Mutating a nanobody against a Eubacteriales HPr domain

The starting design was a 124-residue nanobody, modelled with its three CDRs and part of its framework against an HPr domain-containing protein from Eubacteriales.

Target: MLKKDVFFRTMSDIQNFNKIAFRCDYDVDLQQGKYLVDAKSIMGIFSMDVGKPLVLVLHTEEEEELLKFQDYFKEEIEG

Starting nanobody: QVQLVESGGGLVQAGGSLRLSCAASGRTSDIAVVGWFRRAPGKEREFVATINFITGRRFYTDSVKGRFTISRDHAKNTVSLQMNSLRPEDTAVYYCAAFTAYYRGGTLETEEYWGQGTRVTVSA

Co-folded model of the target and the binder:
């Protein structure tokens, strides 16, 4: 499983993120604390506190799959 | 178990207004979010608006922003969609949906529920 912090800035971010997740051949989840929902469900995404950071969980070992979601990565500062 | 019933659809002239209601019954305490979706003839169902019962956040698709308002009724058993400045493009069957979430043995259980739909026709 691959994990990455994500943050949604707009409604468009949420809709586009959901479309990408829907096309993945593997399970895709969003986690916030102990709360875990199927990212392929747009209603599930809306049930989270999307004004705060979330953890993207990809059920794959292919590290390149994270790049599909790079527009939503929570980037803090360049090193 | 949650049952959803939409009402308030009808025929209205462009520029007019309608108010849709979604009445929820059954195990409503587990509802986390309610949303409105619509299906126009020959098109796929599309997102319109949501309200999150936990955070109070509301979201709207771009084409309705500023014209539609989702709200939770004071009775707290209904969610309404106020539709102002209606356009022919808003013609569709409107569906209410609810997403429930609760923990069972440490595992989060989720379910989606859909109403039967209410028809809105906006004439030019």
């Amino acid at each position: 499983m691959l994990k990455k912090d994500v943050f949604f800035r707009t409604m468009s971010d949420i809709q586009n993120f959901n479309k990408i997740a829907f096309r993945c051949d593997y399970d895709v989840d969003l986690q916030q604390g102990k709360y875990l929902v199927d990212a392929k469900s747009i209603m599930g995404i809306f049930s989270m506190d999307v004004g705060k950071p979330l953890v993207l969980v990809l059920h794959t070992e292919e590290e390149e799959e994270l790049l599909k979601f790079q527009d939503y990565f929570k980037e803090e500062i360049e090193g | 178990q949650v049952q959803l019933v939409e009402s308030g659809g009808g025929l209205v002239q462009a520029g007019g207004s309608l108010r849709l209601s979604c009445a929820a019954s059954g195990r409503t305490s587990d509802i986390a979010v309610v949303g409105w979706f619509r299906r126009a003839p020959g098109k796929e169902r599309e997102f319109v608006a949501t309200i999150n019962f936990i955070t109070g956040r509301r979201f709207y698709t771009d084409s309705v922003k500023g014209r539609f308002t989702i709200s939770r009724d004071h009775a707290k058993n209904t969610v309404s969609l106020q539709m102002n400045s209606l356009r022919p493009e808003d013609t569709a069957v409107y569906y209410c949906a609810a997403f429930t979430a609760y923990y069972r043995g440490g595992t989060l259980e989720t379910e989606e529920y859909w109403g039967q739909g209410t028809r809105v026709t906006v004439s030019a």

Numbering is sequential along each chain and follows no antibody scheme. The binder's Val33, Phe37, Phe47, Phe59 and Phe99 covered a largely hydrophobic, helical patch around target Met11, Met43 and Phe46, while CDR3 also reached target Lys34 and Tyr35. All structures and effects on binding described here came from computational prediction, with no laboratory testing. Each variant was made from the best design so far, the incumbent.

The first variant changed phenylalanine 99 to histidine and tyrosine 103 to glycine in CDR3. Phe99 had rested on target Met43, Gly44 and Ser47, and Tyr103 had hydrogen-bonded to the target backbone at Lys34. Predicted affinity hardly moved, so the incumbent stayed. In a shifted pose, His99 still covered Met43 and Gly44, perhaps because it kept a flat ring, while Gly103 only brushed the target.

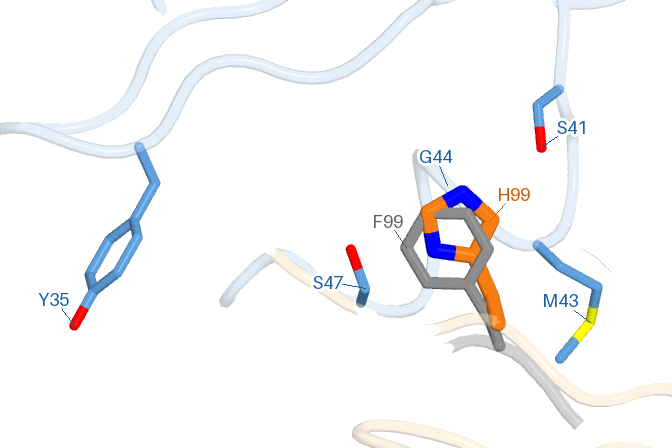
Phenylalanine 99 to histidine near target Met43, Gly44 and Ser47, with the old side chain gray, the new one orange and the target blue. Dashes in these pictures mark polar contacts in a single prediction; the text counts only contacts that most of the models share.

Next came glycine 35 to leucine in CDR1 with asparagine 52 to phenylalanine in CDR2. Gly35 had grazed target Met43, and Asn52 had hydrogen-bonded to the target backbone at Phe46 and Ser47. Predicted affinity fell sharply, and both were dropped. No reliable pose emerged, so crowding and lost hydrogen bonds are only possible explanations.

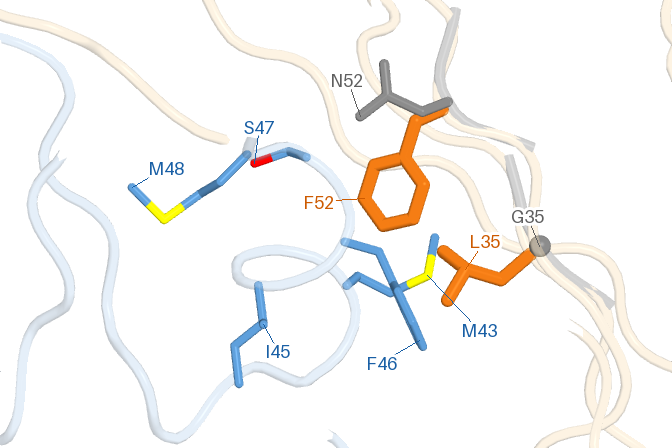
Glycine 35 to leucine and asparagine 52 to phenylalanine, overlaid on the incumbent's pose near target Met43, Phe46 and Ser47.

Arginine 57 to isoleucine altered a CDR2 residue that skimmed the target loop from Asp49 to Gly51. It was predicted to be harmless, though it was not adopted. Ile57 made no lasting contact, suggesting a peripheral position.

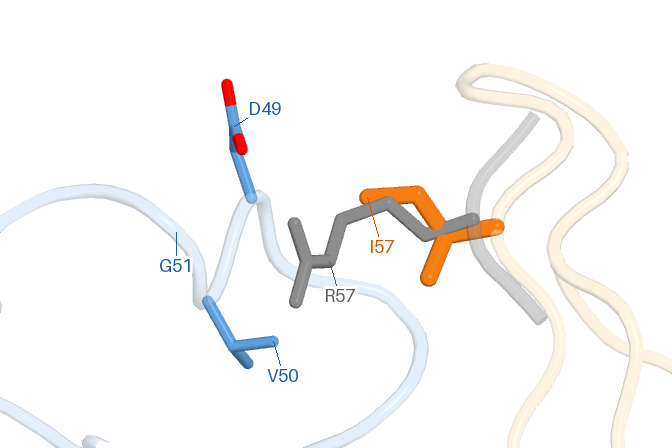
Arginine 57 to isoleucine beside target Asp49, Val50 and Gly51.

Valine 34 to isoleucine in CDR1 was paired with phenylalanine 59 to methionine in CDR2. Val34 had scarcely reached target Met43, whereas Phe59 had lain against target Met11, Ile14, Phe46 and Val50. Predicted affinity rose, making this the incumbent. Ile34 remained marginal, and Met59 touched Met11, Ile14 and Phe46. Flexible methionine may fit that hydrophobic surface more comfortably, but the contacts did not explain the gain, and neither mutation was tested alone.

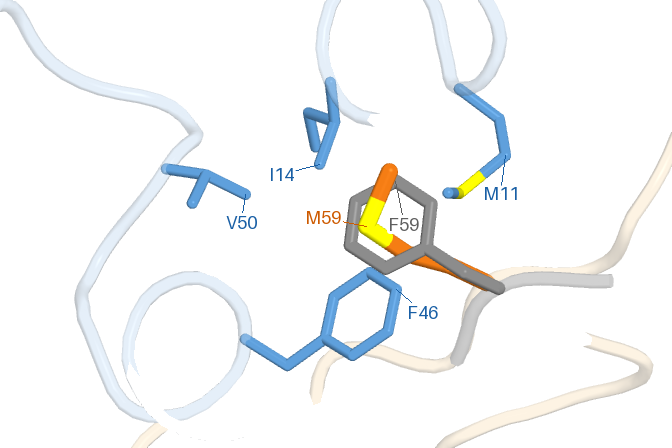
Phenylalanine 59 to methionine among target Met11, Ile14, Phe46 and Val50.

Another variant combined asparagine 52 to arginine with leucine 108 to isoleucine. Asn52 had bonded to the target backbone from Phe46 to Met48, and Leu108 in CDR3 had leaned on target Tyr35. This was a poorer predicted binder and was set aside. Ile108 kept Tyr35, while Arg52 reached target Asp49 but retained only the Ser47 bond. Contacts also changed elsewhere, including a new salt bridge from binder Glu44 to target Lys19. Short asparagine plausibly matches this stretch of backbone better.

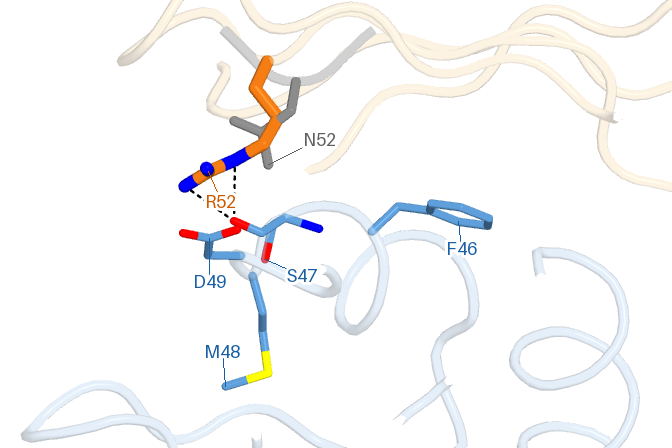
Asparagine 52 to arginine along target Phe46, Ser47, Met48 and Asp49.

In CDR3, alanine 101 to arginine came with tyrosine 103 to aspartate. Ala101 had touched target Tyr35, and Tyr103 had bonded to the backbone of target Lys34. Predicted affinity was higher, and both were carried forward. Arg101 lay against Tyr35 and hydrogen-bonded to the backbone of target Ser47, while Asp103 formed a salt bridge with Lys34. Either polar contact could have outweighed binder Met59 losing touch with target Phe46.

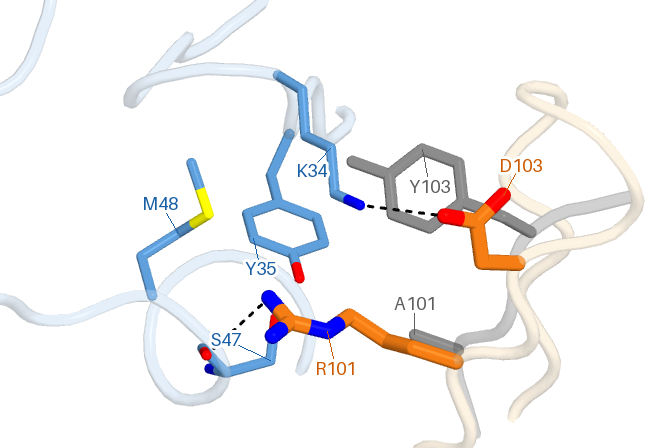
Alanine 101 to arginine and tyrosine 103 to aspartate near target Lys34, Tyr35 and Ser47.

Phenylalanine 99 to isoleucine and glutamate 112 to isoleucine followed, also in CDR3. Phe99 had covered target Met43, Gly44 and Ser47, and Glu112 had touched Met43 while hydrogen-bonding to target Ser41. The pair was predicted to be very harmful and was discarded. Each isoleucine contacted only Met43, and binder Asn52 lost its Ser47 bond. Hydrophobicity alone apparently could not replace a broad ring and a hydrogen-bond acceptor.

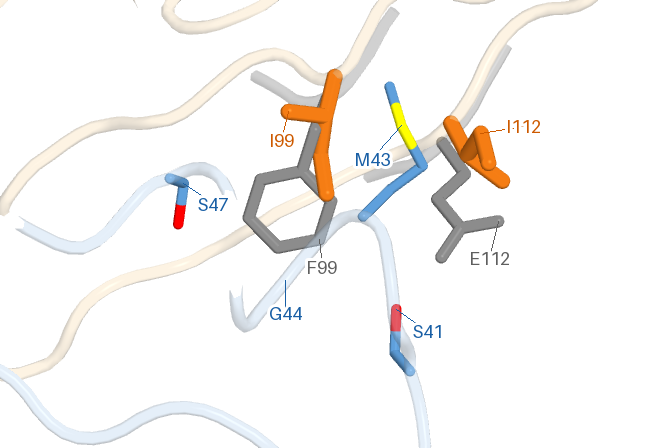
Phenylalanine 99 and glutamate 112, each changed to isoleucine, near target Ser41, Met43, Gly44 and Ser47.

Arginine 101 to alanine and aspartate 103 to arginine replaced the residue spanning target Tyr35 and Ser47 and the one paired with target Lys34. Predicted affinity was far lower, leaving the incumbent in place. Ala101 had no stable contact, and Arg103 hardly reached Lys34. Losing the Arg101 contacts and placing a positive charge near lysine may both have contributed.

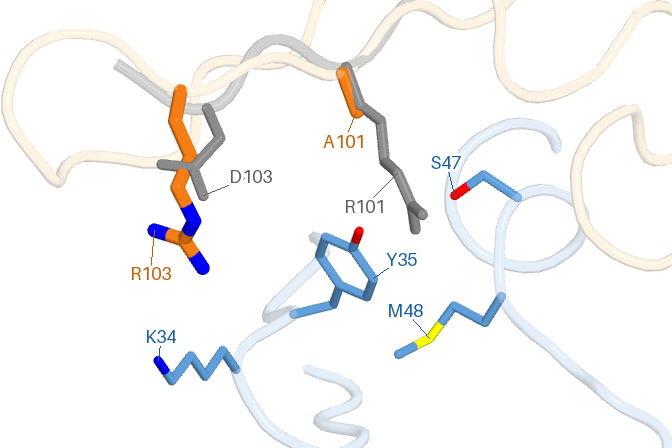
Arginine 101 to alanine and aspartate 103 to arginine near target Lys34, Tyr35 and Ser47.

Threonine 50 to asparagine changed a CDR2 residue resting on target Phe46. The mutation was predicted to be helpful and joined the incumbent. Asn50 rested on the same ring, so the contacts offered no explanation.

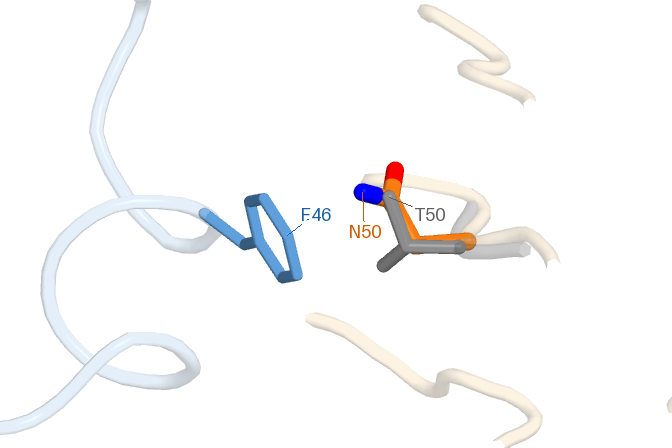
Threonine 50 to asparagine beside target Phe46.

Leucine 108 to lysine was then tried with glutamate 112 to aspartate. Leu108 had contacted target Tyr35, and Glu112 target Ser41 and Met43. Predicted affinity fell steeply, and neither was kept. Lys108 traded Tyr35 for a salt bridge with target Asp29, while Asp112 barely reached its partners. The new charge pair seemingly could not make up for the lost packing and hydrogen bond.

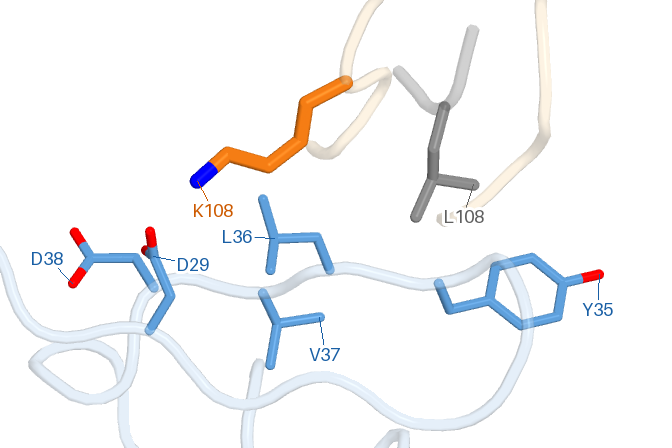
Leucine 108 to lysine near target Asp29, Tyr35 and Leu36.

Isoleucine 34 to methionine and phenylalanine 99 to glycine altered a glancing contact with target Met43 and the ring over target Met43, Gly44 and Ser47. The incumbent held, as predicted affinity was lower. Both new residues only grazed Met43. Removing the ring probably left a gap that added contacts elsewhere did not offset, although its effect was not isolated.

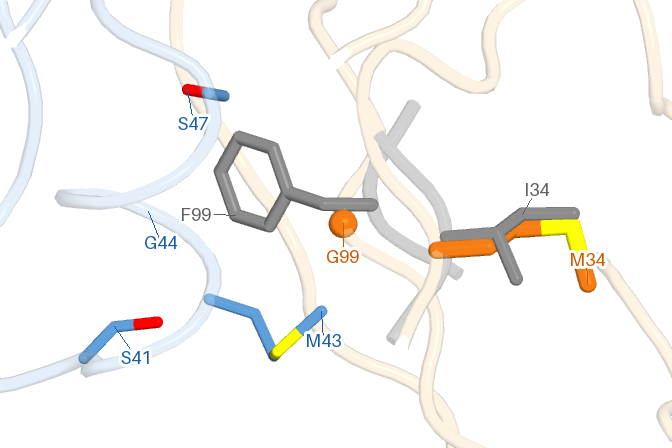
Isoleucine 34 to methionine and phenylalanine 99 to glycine near target Met43, Gly44 and Ser47.

Glutamate 112 to aspartate was also tested alone, shortening the side chain that met target Ser41 and Met43. The result was a much poorer predicted binder and was rejected. Asp112 kept the Ser41 hydrogen bond but lost Met43. Since isoleucine had earlier kept Met43 without the bond, glutamate may suit this position by supplying both.

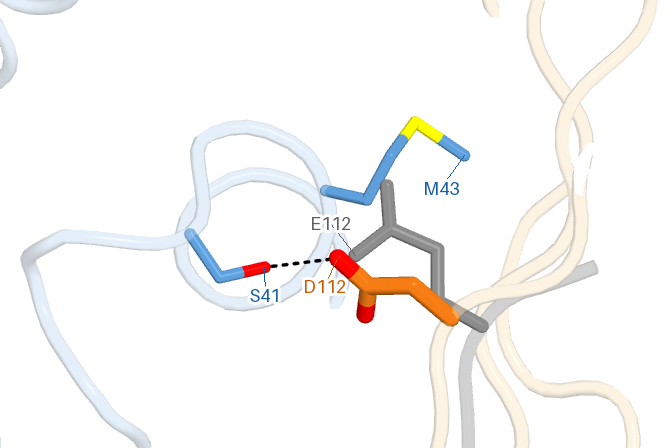
Glutamate 112 to aspartate beside target Ser41 and Met43.

Aspartate 103 to phenylalanine replaced a residue that, despite its earlier salt bridge, had no consistent target contact in the current incumbent. Predicted affinity rose, and this variant took over. Phe103 settled against target Lys34 and Tyr35, and binder Leu108 gained target Leu36. A ring against lysine's hydrocarbon stem and a tyrosine may be more dependable than an intermittent charge pair.

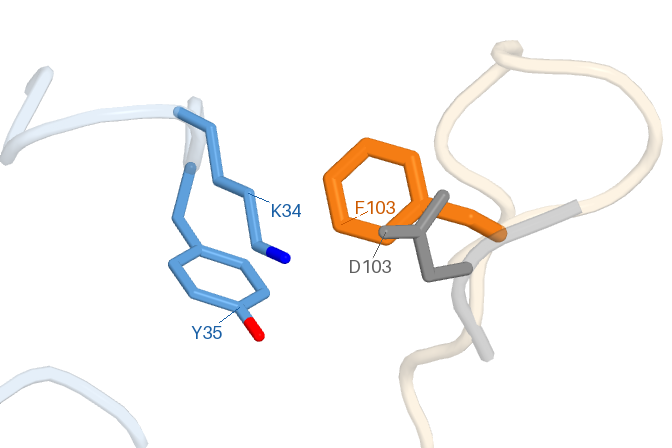
Aspartate 103 to phenylalanine beside target Lys34 and Tyr35.

Glycine 35 to phenylalanine accompanied arginine 101 to serine. Gly35 had sat just within reach of target Met43, and Arg101 had linked target Tyr35 and Ser47. A large fall in predicted affinity ruled the pair out. Phe35 contacted target Met43 and Phe46, but Ser101 held nothing steadily, and binder Asn52 lost its bonds to target Ser47 and Met48. Despite some gains elsewhere, the added bulk or the missing arginine may have disturbed the fit.

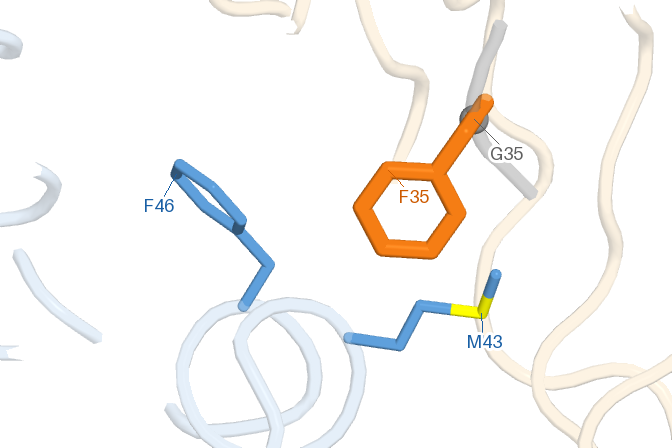
Glycine 35 to phenylalanine near target Met43 and Phe46.

Asparagine 50 to threonine and arginine 101 to alanine restored starting residues where Asn50 had touched target Phe46 and Arg101 target Tyr35 and Ser47. Together they were predicted to be strongly harmful, so the incumbent remained. Thr50 and Ala101 still touched Phe46 and Tyr35 respectively, but the arginine's Ser47 bond vanished, as did CDR3 contacts with target Leu36 and Val37. Arg101 may help seat the loop, though the earlier result at position 50 suggests that threonine also cost something.

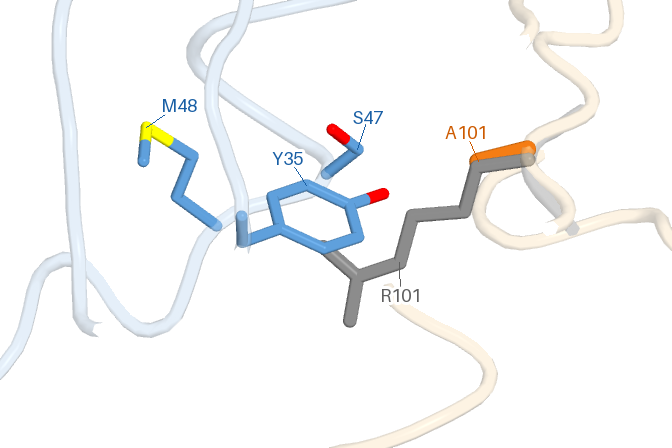
Arginine 101 to alanine near target Tyr35, Ser47 and Met48.

Threonine 55 to arginine changed a CDR2 residue lying against target Asp49. Predicted affinity fell, and threonine stayed. Arg55 formed a salt bridge with Asp49 but also approached target Lys52, whose like charge may have outweighed the benefit.

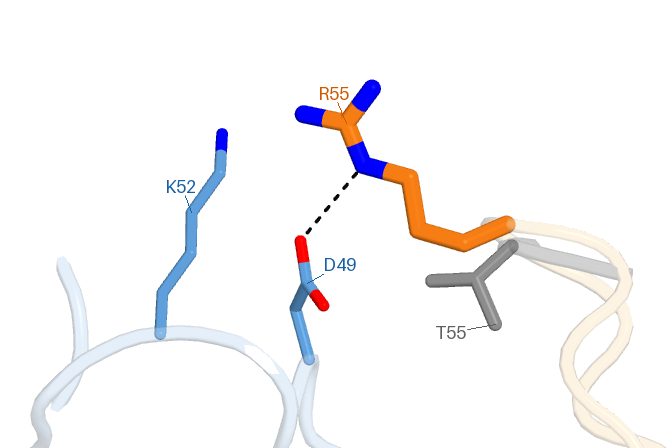
Threonine 55 to arginine near target Asp49 and Lys52.

The best design overall was the variant that introduced Phe103, a far better predicted binder than the start, with a confidently modelled interface. Its net mutations were valine 34 to isoleucine, threonine 50 to asparagine, phenylalanine 59 to methionine, alanine 101 to arginine and tyrosine 103 to phenylalanine.

Final nanobody: QVQLVESGGGLVQAGGSLRLSCAASGRTSDIAVIGWFRRAPGKEREFVANINFITGRRMYTDSVKGRFTISRDHAKNTVSLQMNSLRPEDTAVYYCAAFTRYFRGGTLETEEYWGQGTRVTVSA

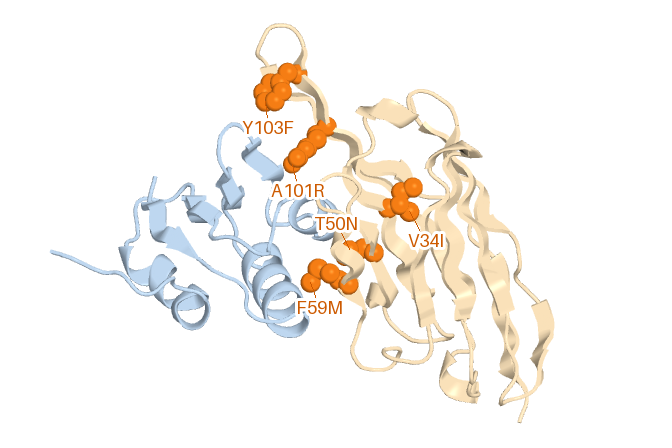
The final complex, with the target pale blue, the binder pale orange and side chains that differ from the start as orange spheres.

The predictions favored a binder that covers the target's Met11, Met43 and Phe46 patch with hydrophobic side chains, here Phe37, Phe47, Met59 and a ring at 99, with Asn50 alongside. They also favored polar groups with suitable reach: Asn52 for the target backbone from Phe46 to Met48, Arg101 for target Tyr35 and Ser47, and Glu112 for target Ser41 and Met43. Around target Lys34 to Leu36, they preferred nonpolar packing from Phe103 and Leu108. They argued against shortening Glu112 or putting arginine at 55 and, from paired mutations only, against bulk at binder positions 35 and 52 or small residues at 99 and 101. A new salt bridge was no guarantee of higher predicted affinity.